Interviewer: The target is a four helix bundle protein from Polyangium fumosum: MPACSGGARPSRPRRPRASRSGRLRAVRGFASQPCTTLRARAWDRGPRSGKEVAMALKIYSVTIEMLRRLRPVIEKIGGKDANLADQLRRAATSVPLNLHEGAYSQGRNERARWHTAMGSAAEVRACLDVAEALGYVEAVDHGLRDSLDHIIATLYRLTQR

The starting nanobody, numbered sequentially like the target: QVKLQESGGGLVQPGESLTLSCAVSVRFGKVADMGWYRQAPGKQREMVASIFNPDFIDYLDSVKGRFTVSRDNTKNTVKLQMNSLKPEDTAIYYCNALVRSGDRYQDYWGQGTQVTVSS

Designer: Every structure and outcome here is a computational prediction, and nothing is measured in an assay.

Interviewer: How does binding shift, if at all, with K30D/F56Y? In the binder, Lys30 in CDR1 forms salt bridges with target Asp146 and Asp149, and Phe56 in CDR2 rests against target Lys58, Val62 and His150.

Designer: Predicted binding shifts downward, and the pose is different. Asp30 has no lasting contact, while Tyr56 keeps Val62 and His150 but loses Lys58. An acid facing acids is plausibly repelled, though either mutation could be responsible.

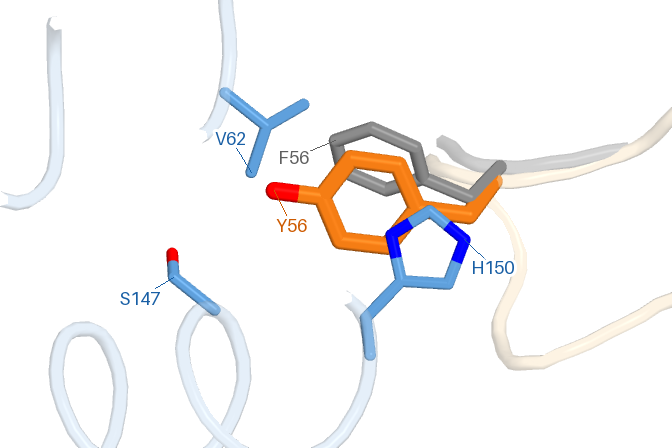
F56Y near target Val62, Ser147 and His150, with the old side chain gray, the new one orange and target residues blue. In every panel, a dashed line is a polar contact in that particular model; the discussion ignores those that don't recur across predictions.

Interviewer: Is Y105R a better binder than the parent? Tyr105 in CDR3 hydrogen-bonds to target Arg125 and Asp149 and lies against Ile152.

Designer: No, it is predicted to be far poorer, with no reliable pose. Arginine probably cannot replace the ring against Ile152, and it would bring positive charge near Arg125.

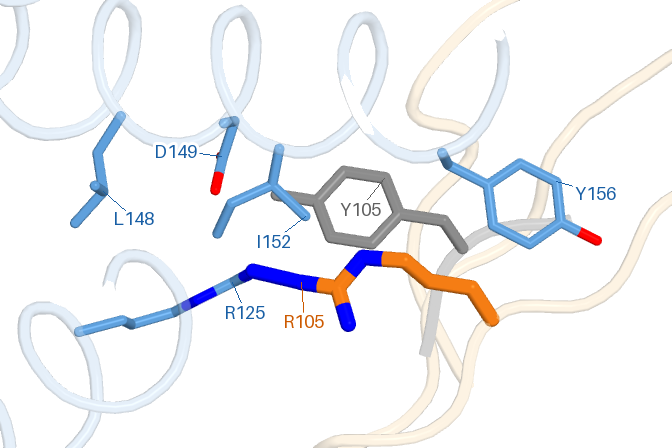
Y105R with target Arg125, Asp149, Ile152 and Tyr156.

Interviewer: Could I57T give a tighter hold? Ile57 in CDR2 only grazes target Lys58.

Designer: Yes, the modelled hold is tighter, and this becomes the parent. Thr57 still just grazes Lys58, but neighbouring Phe56 now reaches target Ile59. The benefit may be indirect, through how the loop sits.

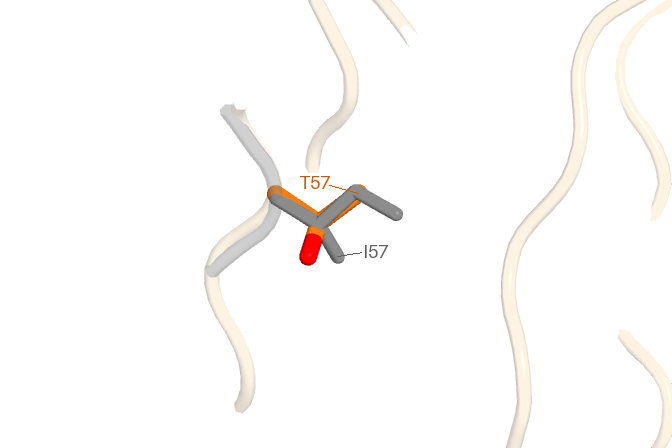
I57T, with no target residue close enough to be drawn.

Interviewer: Is F28G/F52I/S101R/Q106Y beneficial, detrimental or neutral? Phe52 in CDR2 leans on target Asp149 and His150; the other positions have no stable contact.

Designer: Strongly detrimental, by prediction. Ile52 keeps the same partners and the rest still make no lasting contact. The pose moves, loosening binder Arg100 and Tyr105 from target Asp149, and binder Asp58 from target Met55. No single mutation can be blamed.

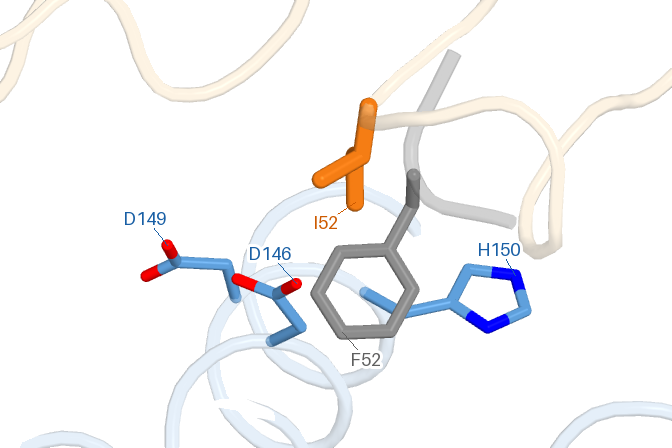
F52I with target Asp146, Asp149 and His150.

Interviewer: Does D33E improve binding, or is it a liability? Asp33 in CDR1 forms a salt bridge with target Arg157.

Designer: It is a predicted liability. Glu33 keeps the bridge, but the longer side chain seems to displace the binder. Despite gains, including a bridge from binder Asp103 to target Arg125, Arg100 and Tyr105 again lose contacts with target Asp149, and Asp58 leaves target Met55.

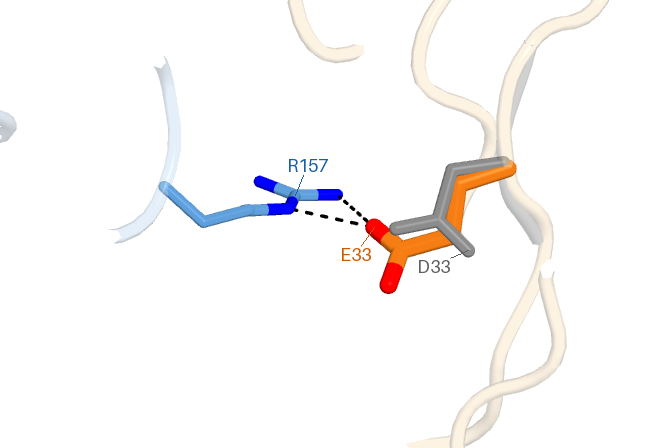
D33E with target Arg157.

Interviewer: Can D33E/D58Y out-bind the parent? Asp33 pairs with target Arg157, and Asp58 in CDR2 sits against target Met55.

Designer: Yes, it is predicted to, and both mutations carry forward. Glu33 bridges and lies along Arg157, while Tyr58 covers target Met55 and Lys58. In the shifted pose, framework Met47 meets target Lys51, and Phe52 trades target Asp149 for Met55 and Ala153. Since D33E alone hurts, Tyr58 appears to make the difference, probably by burying methionine and the carbon chain of lysine under its ring.

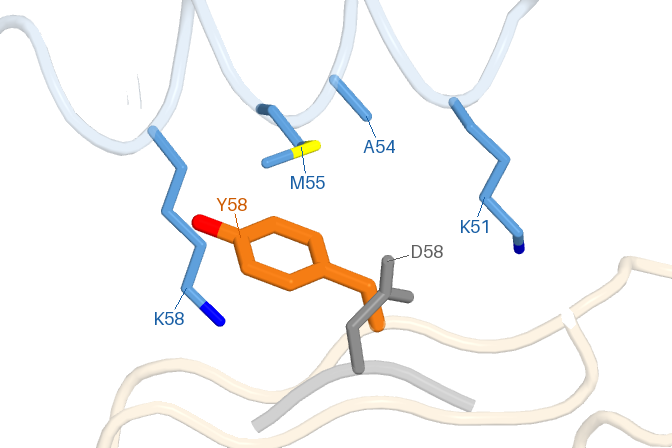
D58Y with target Lys51, Ala54, Met55 and Lys58.

Interviewer: Which way does binding move with V31I/A32S/D103A/Q106R? Ala32 in CDR1 brushes target Ala153, Asp103 in CDR3 brushes target Arg125, and Val31 and Gln106 make no regular contact.

Designer: Upward, in the prediction, so this is the new parent. Ser32 hydrogen-bonds to target Asp149, while Ile31, Ala103 and Arg106 add no contact. As the pose adjusts, Tyr105 regains its bond to Asp149 and binder Leu98 settles on Ala153. A small hydroxyl suits that acid, but the credit belongs to the set.

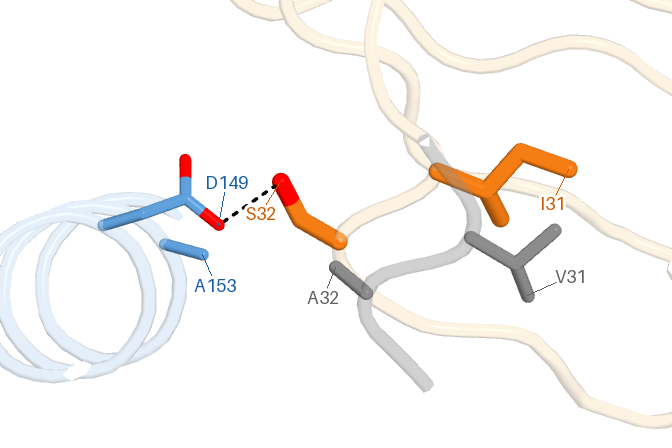
A32S and V31I with target Asp149 and Ala153.

Interviewer: Is Y58F the better binder? Tyr58 now lies across target Lys51, Ala54, Met55 and Lys58.

Designer: No, it is computed to be poorer. Phe58 loses Lys51 but keeps the others, and the pose shifts, taking Phe56 off target Val62. The hydroxyl may provide reach toward Lys51, although no hydrogen bond is modelled there.

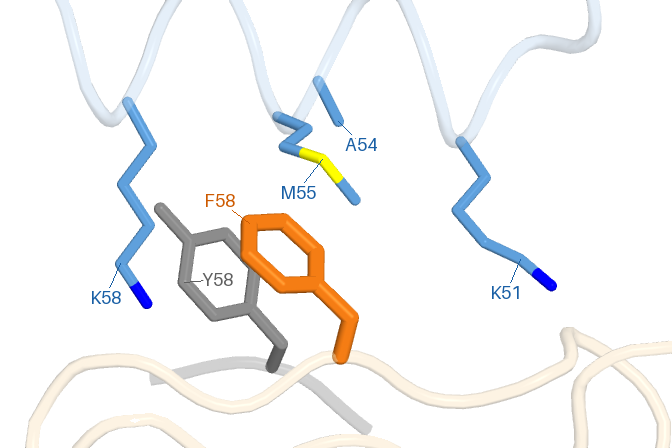
Y58F with target Lys51, Ala54, Met55 and Lys58.

Interviewer: Could E33R/F52Y/N96Y/G102L tighten the hold? Glu33 bridges target Lys51 and Arg157, and Phe52 contacts target Met55, His150 and Ala153. In CDR3, Asn96 hydrogen-bonds to Arg157 and Gly102 skims target Arg125.

Designer: No, the expected hold is far looser, and no dependable pose emerges. Arg33 would face positive residues, and Tyr96 might crowd Arg157, but these effects cannot be separated from the other mutations.

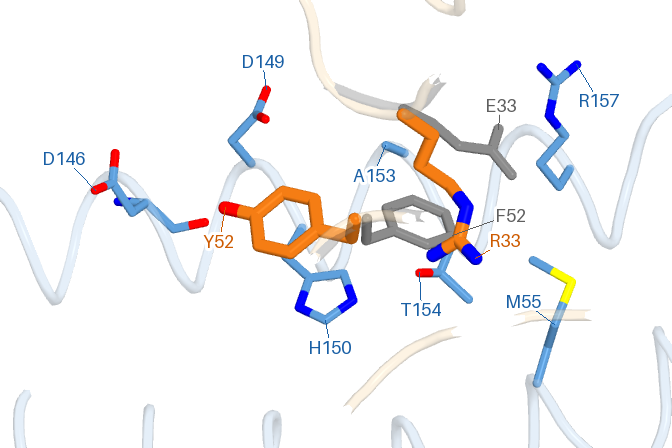
F52Y and E33R, laid onto the parent's pose, with target Met55, Asp149, His150, Ala153 and Arg157.

Interviewer: Which label fits Y58N: beneficial, detrimental or neutral? It replaces the ring spanning target Lys51, Ala54, Met55 and Lys58.

Designer: Detrimental, as modelled. Asn58 hardly reaches even Lys58. The pose moves, Met47 leaves target Lys51, and a backbone hydrogen bond to target Lys58 passes from binder Asp55 to Thr57. A short amide probably leaves too much of this patch uncovered.

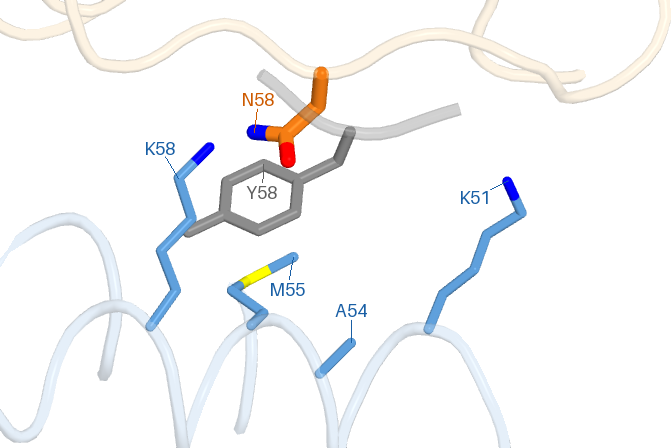
Y58N with target Lys51, Ala54, Met55 and Lys58.

Interviewer: Is E33W/F56H an improvement or a liability? Glu33 pairs with target Lys51 and Arg157, and Phe56 covers target Lys58, Ile59, Val62 and His150.

Designer: A liability, the prediction says. Trp33 presses against target Met55, Ala153, Thr154 and Arg157 and hydrogen-bonds to Thr154, but the salt bridges are gone. His56 loses Ile59 and Val62, and Phe52 slips off Ala153. The new packing apparently does not repay the lost charge pairing, the lost hydrophobic cover, or both.

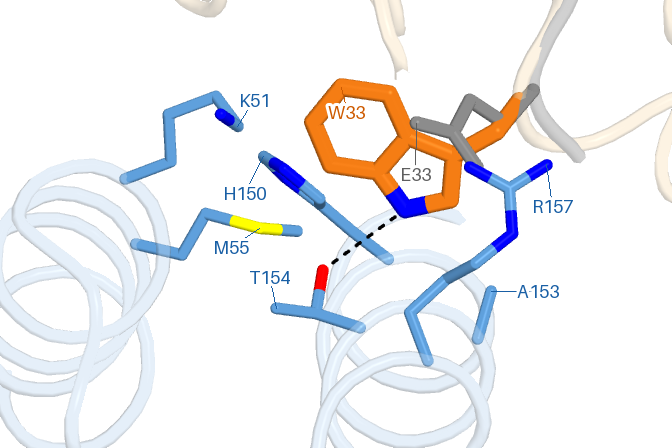
E33W with target Lys51, Met55, Ala153, Thr154 and Arg157.

Interviewer: Can E33L/D55K/R100Y/D107F out-bind the parent? Glu33 bridges target Lys51 and Arg157, and the backbone of Asp55 in CDR2 bonds to target Lys58. In CDR3, Arg100 bridges target Asp149 while sitting near positive Arg125, and Asp107 bridges Arg157 and hydrogen-bonds to target Gln160.

Designer: No, it is predicted to fall far short, without a trustworthy pose. Stripping so many charge pairs at once is the likely cause, though their individual worth remains unknown.

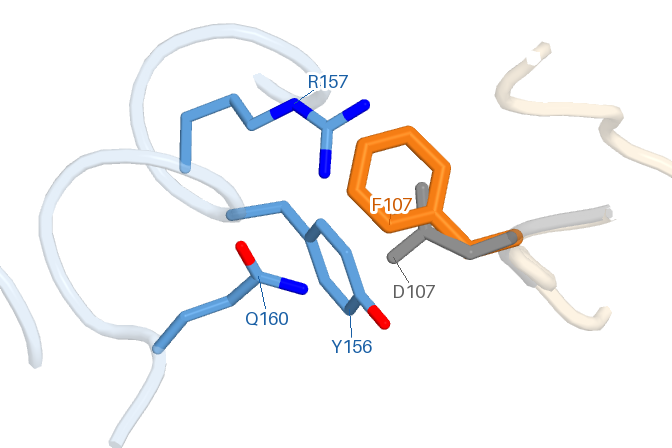
D107F, laid onto the parent's pose, with target Tyr156, Arg157 and Gln160.

Interviewer: How does binding shift with S32A/E33D/F52R/Y58D? Ser32 bonds to target Asp149, Glu33 pairs with target Lys51 and Arg157, and the rings of Phe52 and Tyr58 share target Met55.

Designer: Sharply downward, by prediction. Ala32 cannot make the serine's bond, and Asp33 keeps only Arg157. Arg52 bridges Asp149 and bonds to the backbone of target Asp146, while Asp58 bridges Lys51. Neither contacts Met55, which suggests that exposed salt bridges are a poor exchange for aromatic packing here.

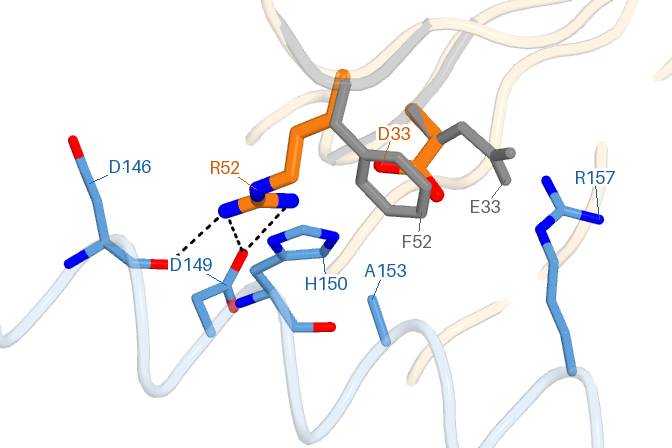
F52R and E33D with target Asp146, Asp149, His150, Ala153 and Arg157.

Interviewer: Does N96D make a better binder? Asn96 hydrogen-bonds to target Arg157.

Designer: No, a much poorer one in the model. Asp96 does form a salt bridge with Arg157, and Lys30 gains one with target Asp149, but the pose moves, pulling Met47 off target Lys51 and Phe52 off target Ala153. Binder Glu33 and Asp107 already engage Arg157, so another acid may overcrowd it with negative charge.

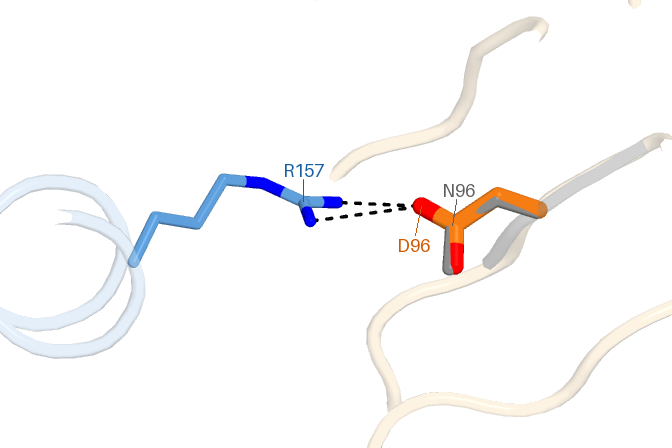
N96D with target Arg157.

Interviewer: Could S32A/F52Y/Y58D/A103G hold more tightly? Ser32 bonds to target Asp149, Phe52 contacts target Met55, His150 and Ala153, Tyr58 spans target Lys51, Ala54, Met55 and Lys58, and Ala103 skims target Arg125.

Designer: No, the predicted hold is looser. Tyr52 hydrogen-bonds to target Asp146 and the backbone of His150, Asp58 bridges Lys51, and Gly103 still only skims Arg125. However, both positions 52 and 58 leave Met55, Ala32 and Tyr105 lack the bonds to Asp149, and Phe56 loses target Val62. Those combined losses probably outweigh the new polar contacts.

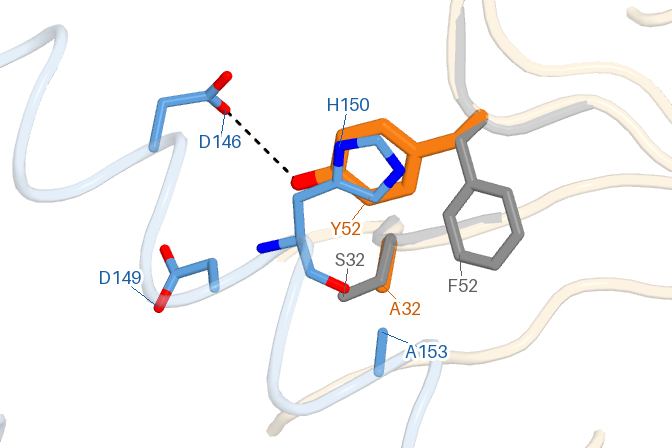
F52Y and S32A with target Asp146, Asp149, His150 and Ala153.

Interviewer: Which design comes out best overall?

Designer: The one carrying V31I/A32S/D33E/I57T/D58Y/D103A/Q106R. It is predicted to bind far better than the start, with a confidently modelled interface.

Its sequence is: QVKLQESGGGLVQPGESLTLSCAVSVRFGKISEMGWYRQAPGKQREMVASIFNPDFTYYLDSVKGRFTVSRDNTKNTVKLQMNSLKPEDTAIYYCNALVRSGARYRDYWGQGTQVTVSS

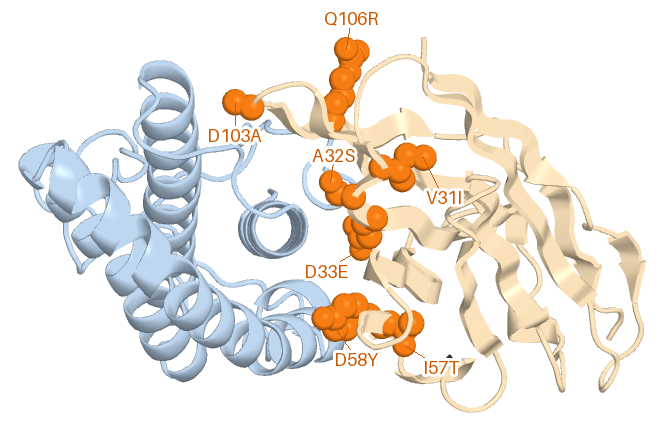
The final complex, with the target pale blue, the binder pale orange and side chains that differ from the start as orange spheres.

Interviewer: What does this target want from a binder?

Designer: The predictions favor aromatic cover from CDR2: Phe52 on target Met55, His150 and Ala153, Phe56 on target Ile59 and Val62, and Tyr58 across target Lys51, Ala54, Met55 and Lys58. At 58, tyrosine beats both phenylalanine and asparagine, and threonine beats isoleucine next door at 57.

Around target Arg157, they favor binder Glu33, provided Tyr58 accompanies it, along with Asp107 and a neutral Asn96. Target Asp149 is met by binder Ser32, Arg100 and Tyr105, whose ring joins Leu98 against target Ala153 and Tyr156.

They argue most directly against arginine at 105 and an extra acid at 96. Variants with several mutations also caution against reversing charges at 30 or 33, or trading the CDR2 rings for polar side chains, even when a new salt bridge appears.